Side-chain swaps in an antibody Fv against HspR

The target was heat shock protein HspR from Chloroflexota.

Target sequence: MMEIQVSAVEVVDEDQPRYRIGTVAAMVQLHPQTIRYYESIGLISPRRVRGRMRLYSERDVARLRQIVELTRLGVNLAGVEIILRLREQIAALQAEIERLRAILEAERSSLSEPE

Starting heavy chain (HC) and light chain (LC), each numbered sequentially: VH: EVQLVESGGGLVKPGGSLRLSCAASGFTFSQELMNWVRQAPGKGLEWVGRIRTKLLGYPTDYAAPVKGRFTISRDDSKNTLYLQMNSLKSEDTAVYYCTTLILDVSEDTFPNYWGQGTLVTVSS VL: QSVLTQPPSVSGAPGQRVTISCTGSSSNLGADDSLYWYQQLPGTAPKLIIYGNDLRPSGVPDRFSASKSGPSASLAITGLQAEDEADYYCQSDPLGPTGSEVFGTGTKVTVL

In silico complex, binder last:
């Protein structure tokens, strides 16, 4: 079974499970046990495949890099959780602002066109 | 210093109930998952179950022999872990321990803490 | 039902090396799972001596070492001392997202 064939999707899916824990540990320079600990308390949520195999997405790796950055600055894990949640809220609000701006530009164009 | 102290053990008849407590101090209890482990007299260690953090919504997991009879809960405001044991059987006789692994971020190590245990005896 | 198998006992003279095997399957001790080892002295709570397959907590002597290859692992004690007489347990992945943490059957180490 074991290699799942990725279909021809034109864009890299940041949420696609891709990496095993050993690869991720090397990528972010953490011990695998530290990554398992972060999962155990809910800071990351990698997908499990075939019961026990953890696969990490590009988004998981990016989140781990942020955790490493913040812990190196001396932020405790409660603070790390809050900061990461706030960053996600900011990104969601920015996306909503862009959606609303697109709607307003479409309505402004239909109202303000000279014809 | 980190301390875990179990209490509530005792003698109970089959079919009875007991509630165990584990009082925690010296660490941020609310950030750690907690386990119950038991050891029957003269026997090996047996994992009973665990409860995770509020961040995950307090999910619990149980070993098969205790599913449906035991319930793990926690009160983060009191730094206390609980084990509610119902429909007790003679095979539940054991010393019950609470235990946790805590990440030491500065040293990147996992100190492990156990309580002293509390004895539960299920006997007619 | 899932079991990590250990020998019931091993023994050695002071100064010698003993090893304790811990054998599972891909379902309870897979390639990405980590293994922990505990020492339990008589009448006391267990103490962690190996985590993450081969790492020692602070304060554990370097005469304790461990390795894991697939579903098989071993703990080694070199320079065996009287204080090492205890029960030893392996455990799979106590930090996993599921509740399938499994202890080994336990090994009594006797110092002759």

All structures and binding changes here were predicted by computer, not measured at the bench.

Step 1 made the swaps HC Q31F and LC L95I, and binding was expected to increase relative to the starting design. The glutamine had touched only target A78, whereas the phenylalanine also reached I41, L77 and E81. LC I95 kept the leucine's contacts with target Y37 and S40, while HC E32 and L33 lost some packing. Fuller coverage of a largely nonpolar patch plausibly helped, although neither swap was tested alone. Both were carried forward.

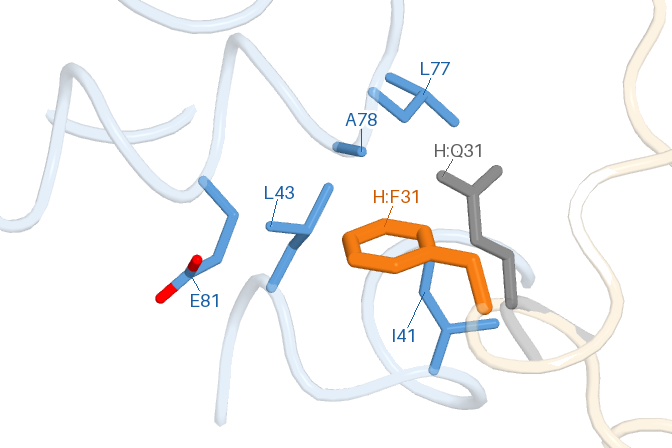
HC Q31F, with the old side chain in gray, the new one in orange, and target I41, L43, L77, A78 and E81 in blue. Each close-up shows one of several predicted models, with close polar atoms joined by dashes; the description keeps to bonds found in a majority of the models.

Step 2 introduced HC R52L and HC L103M, after which predicted binding fell far below that of the best design so far. The arginine had hydrogen-bonded to the backbone of target E39 and S40, and HC L103 had rested against target T34, Y37 and Y38. The variant could not be placed reliably. A leucine side chain cannot replace those hydrogen bonds, though the methionine may also have contributed.

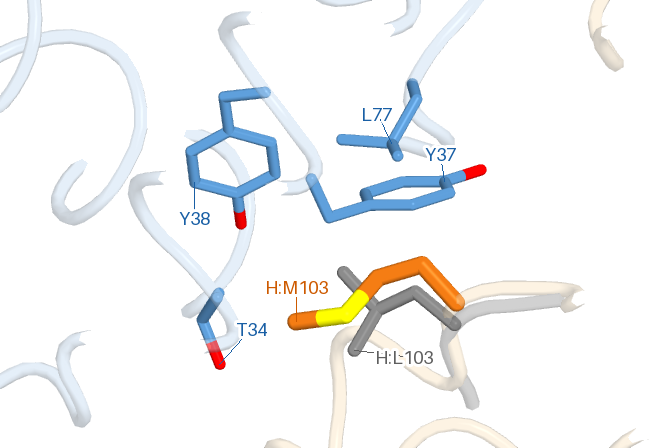
HC L103M, overlaid on the earlier pose, with target T34, Y37, Y38 and L77.

In step 3, HC L33V with LC D32E was computed to be an affinity-enhancing change. The smaller valine settled against target S40, which the leucine had only grazed. The glutamate preserved the salt bridge to target R20 and a backbone hydrogen bond to R36, and traded a bond to the R54 backbone for contact with M53. LC D93 lost its salt bridge to target R54, so the contacts did not clearly explain the gain. Both swaps were kept.

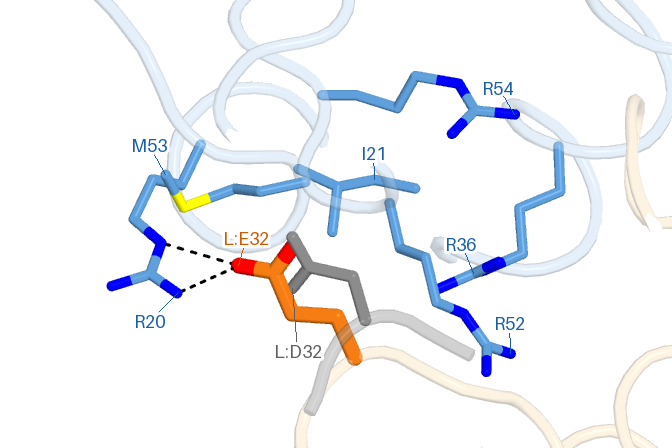
LC D32E among target R20, R36, M53 and R54.

Once HC F31W and HC R52K were made in step 4, binding was expected to drop sharply relative to the best design so far. The phenylalanine had covered target L77, A78 and E81, and the arginine had bonded to the S40 backbone. The new contacts were too uncertain to read. Lysine retains the charge but lacks arginine's broad array of hydrogen-bond donors, which was one possible cause.

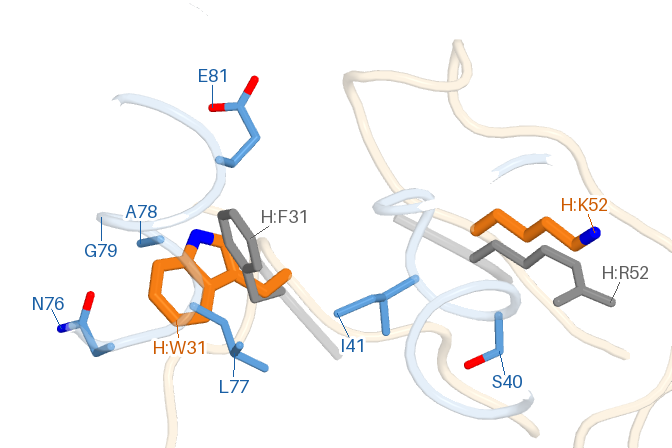
HC F31W and HC R52K, overlaid on the earlier pose, with target S40, I41, L77, A78 and E81.

After HC T53D and HC D108E in step 5, modelled binding was greatly reduced. The threonine had both packed against target I41 and hydrogen-bonded to its backbone, while HC D108 had bonded to target T34. No dependable arrangement emerged for the variant. A carboxylate beside the nonpolar I41 seemed the likelier problem, since the other swap merely lengthened an existing acid.

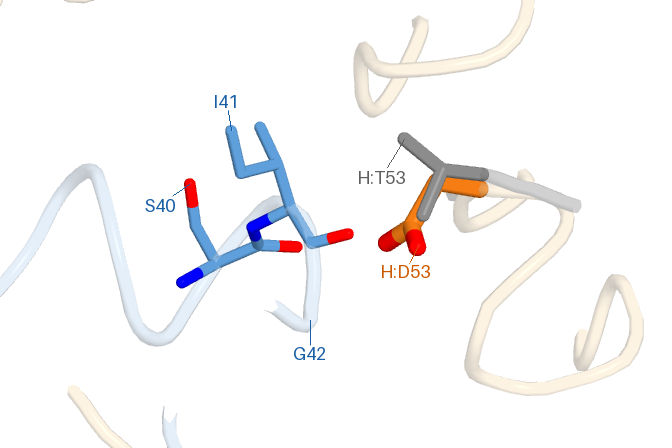
HC T53D, overlaid on the earlier pose, with target S40, I41 and G42.

Step 6 paired HC T53Y with HC F110S, a strongly affinity-reducing change in the prediction. The threonine had fitted against target I41, and the phenylalanine had lain across Q33, T34 and Y37. With the variant's placement unresolved, the cause could only be inferred: tyrosine may have crowded a small site, and serine could hardly fill the space left by a ring.

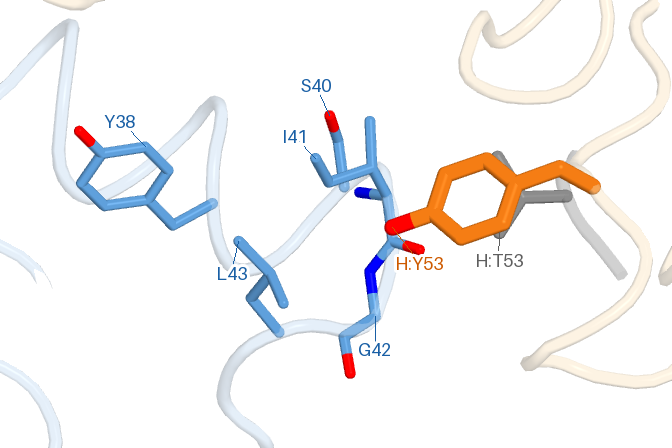
HC T53Y, overlaid on the earlier pose, with target Y38, S40, I41, G42 and L43.

With HC F31Q and LC L55S in step 7, binding was expected to decrease steeply. The phenylalanine had contacted target L77, A78 and E81, and the leucine had leaned on target H31. The variant had no trustworthy binding geometry. Making both side chains polar may have removed too much packing at once.

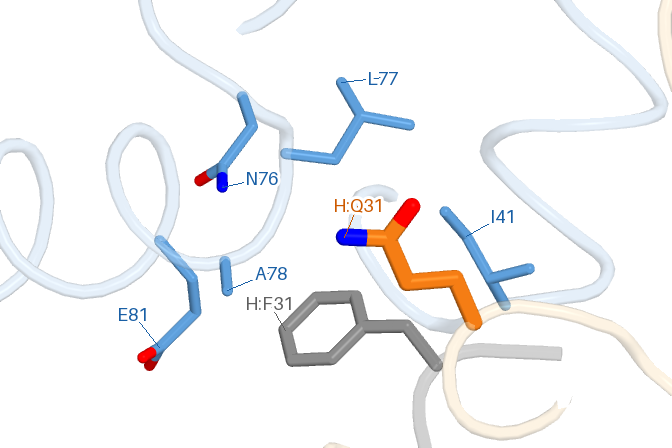
HC F31Q beside target I41, N76, L77, A78 and E81.

Step 8 tried HC L101Q and LC I95R, after which predicted binding was much weaker. The leucine had only brushed target Y37, and the isoleucine R36 and S40. Such light contacts did not explain so large a loss, and the new ones could not be established. An arginine near target R36 might have brought like charges together.

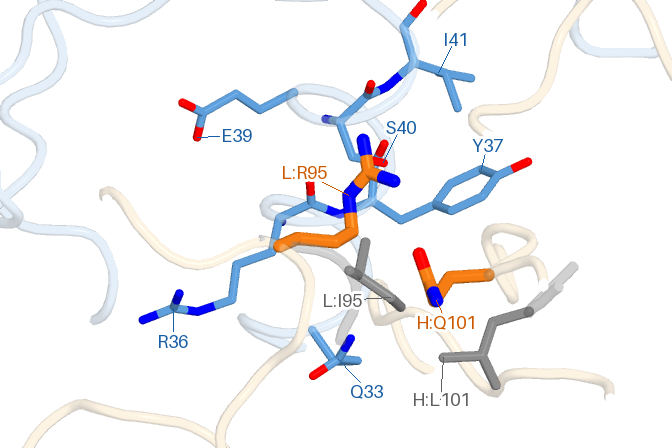
LC I95R and HC L101Q, overlaid on the earlier pose, with target R36, Y37, E39 and S40.

In step 9, HC E32V with LC T98D was predicted to be a severely affinity-reducing change. The glutamate had hydrogen-bonded to target Y37, whereas the valine found no lasting partner, and LC position 98 had none before or after. The binder shifted, separating HC L103 from target Y38 and HC V105 from target T71 and L77. The bond to Y37 may have helped hold the heavy chain in register, although an effect of the added LC charge could not be excluded.

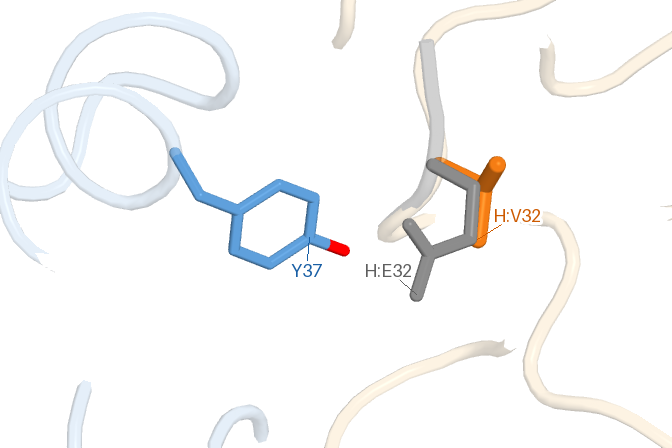
HC E32V beside target Y37.

Once step 10 had introduced HC F31W and LC L55V, binding was expected to stay about level with the best design so far. Tryptophan covered target L77, A78 and E81 as phenylalanine had, and added I41, while valine maintained the leucine's contact with target H31. The patch apparently had room for a larger ring, which cast more suspicion on HC R52K in step 4. The step 3 design remained in place.

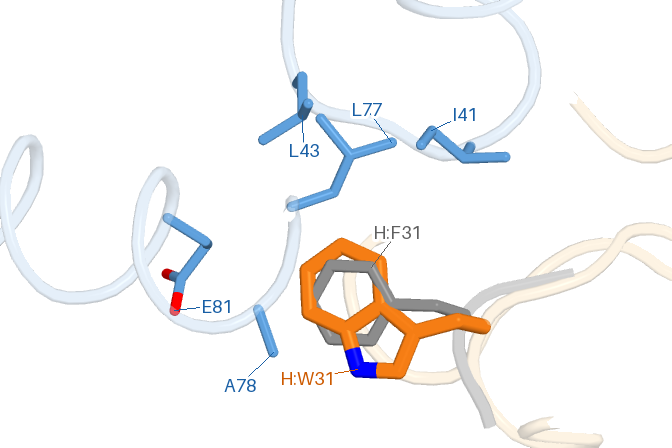
HC F31W beside target I41, L43, L77, A78 and E81.

After HC F110Y and LC I95L in step 11, computed binding was sharply reduced. The phenylalanine had packed against target Q33, T34 and Y37, but tyrosine held no stable contact. LC position 95 exchanged glancing contacts with target R36 and S40 for a backbone hydrogen bond to R48. HC V105 also left target T71, and LC S27 lost its bond to target R52. Since the starting design had accommodated LC L95, the added hydroxyl was the more probable cause.

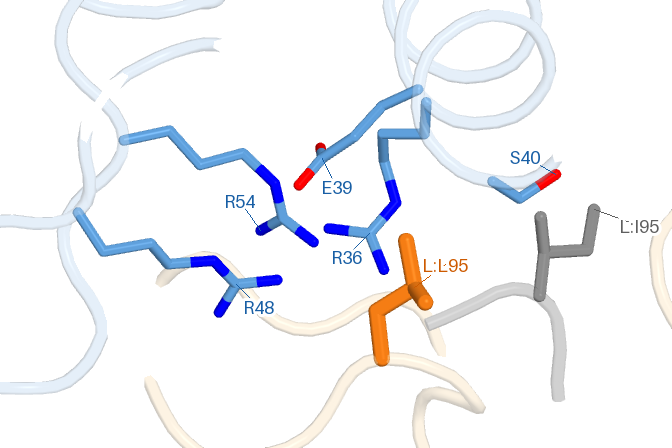
LC I95L, with the earlier binder overlaid on the new pose, near target R36, S40 and R48.

Step 12 combined HC D108E and HC P111F, an affinity-enhancing change as modelled. The aspartate had only hydrogen-bonded to target T34. The longer glutamate kept that bond, packed against T34 and also bonded to the backbone of target H31, although LC D33 lost its salt bridge to target R52. HC position 111 made no persistent contact as either residue, but replacing proline could have altered the loop. Extra reach plausibly helped, yet the same glutamate had not sufficed alongside HC T53D in step 5. Both swaps joined the best design so far.

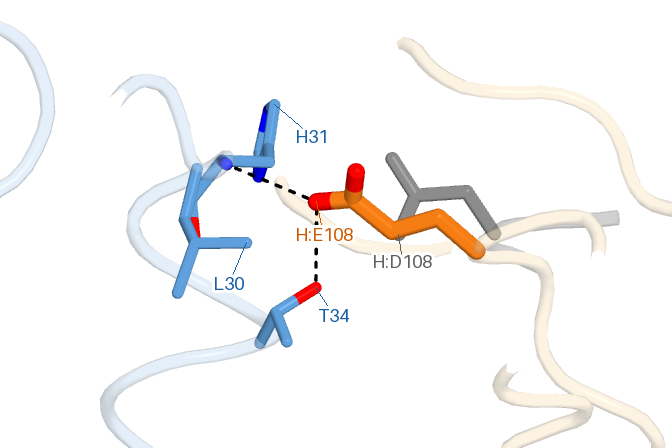
HC D108E beside target L30, H31 and T34.

With HC R52D and HC L55F in step 13, binding was expected to fall far below that of the step 12 design. The arginine had bonded to the backbone of target E39 and S40 and lain against S40, and the leucine had touched G42 and E81. The variant's position was left in doubt. Aspartate cannot donate those bonds and might have been repelled by target E39, while the effect of the bulkier ring could not be separated.

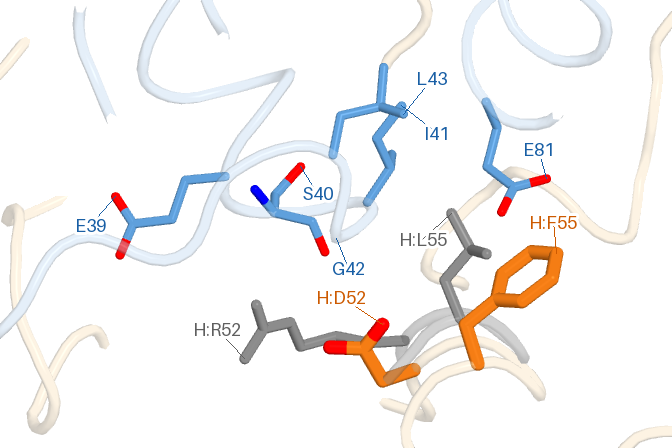
HC L55F and HC R52D, overlaid on the earlier pose, with target E39, S40, G42 and E81.

Step 14 made HC F31Q and LC I95P, after which predicted binding was essentially unchanged. Glutamine retained target A78 but gave up I41, L77 and E81, and proline touched target R52 in place of R36 and Y37. The contacts did not explain why this cost so little, but the ring at HC position 31 was evidently dispensable in this setting. Neither swap was adopted.

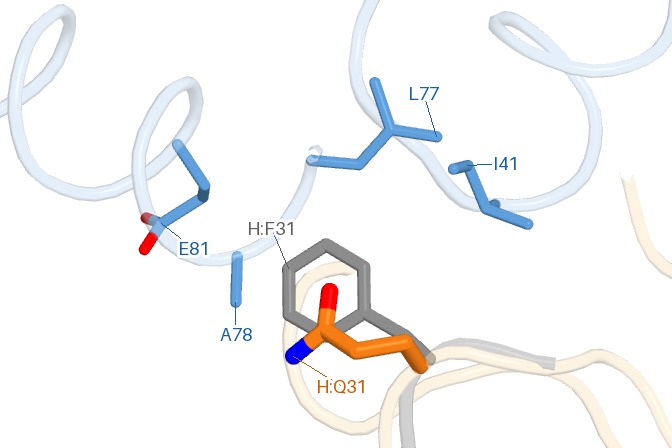
HC F31Q beside target I41, L77, A78 and E81.

In step 15, HC R52K with LC D33R was computed to be an affinity-reducing change. Lysine lost the arginine's hydrogen bonds to the backbone of target E39 and S40 and merely skimmed S40. LC D33 had lightly touched target R36 and R52, whereas its replacement made no consistent contact, perhaps through charge repulsion. HC V33 also parted from target S40, and LC E32 lost its salt bridge to target R20. The pair was discarded.

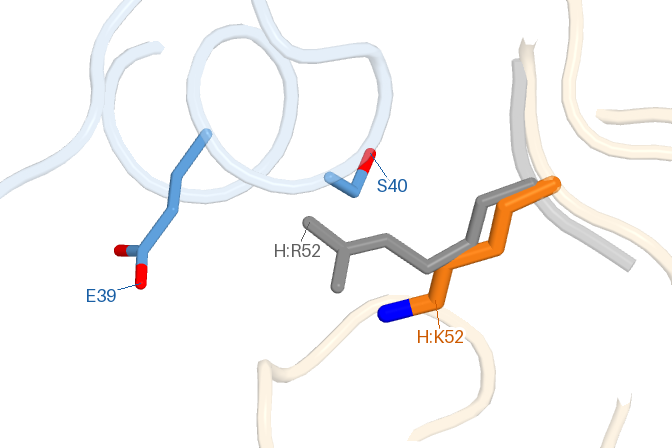
HC R52K beside target E39 and S40.

The best design overall came from step 12 and carried HC Q31F, L33V, D108E and P111F with LC D32E and L95I. It was predicted to bind far better than the starting design, with moderate confidence in the modelled interface.

Final sequences: VH: EVQLVESGGGLVKPGGSLRLSCAASGFTFSFEVMNWVRQAPGKGLEWVGRIRTKLLGYPTDYAAPVKGRFTISRDDSKNTLYLQMNSLKSEDTAVYYCTTLILDVSEETFFNYWGQGTLVTVSS VL: QSVLTQPPSVSGAPGQRVTISCTGSSSNLGAEDSLYWYQQLPGTAPKLIIYGNDLRPSGVPDRFSASKSGPSASLAITGLQAEDEADYYCQSDPIGPTGSEVFGTGTKVTVL

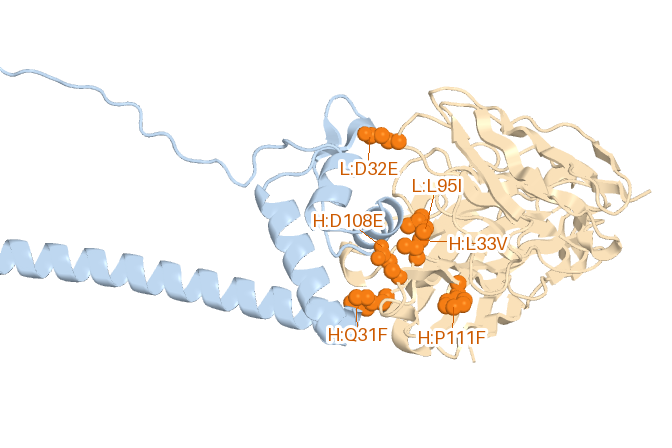
The whole final complex, with the target in pale blue, the binder in pale orange and side chains that differ from the start as orange spheres.

The predictions favored a binder whose heavy chain gripped the target from Q33 to I41. Hydrogen bonds came from arginine at HC 52 and a small threonine at HC 53, both addressing the target backbone, and from glutamates at HC 32 and HC 108, facing target Y37 and T34. Nonpolar packing came from HC F110 and L103 around target Y37 and from HC V33 at target S40. An aromatic ring at HC 31 suited the patch around target L77 and A78 without being essential. On the light chain, the preferred designs had an acid at position 32 for target R20, an aliphatic residue at 55 for target H31, and an uncharged one at 95.

The predictions disfavored replacing HC R52, even with lysine, putting charge or bulk at HC 53, removing the acid at HC 32, making HC 110 more polar, and adding positive charge near target R36 and R52. Because every swap was made with a partner, each of these preferences remained an inference.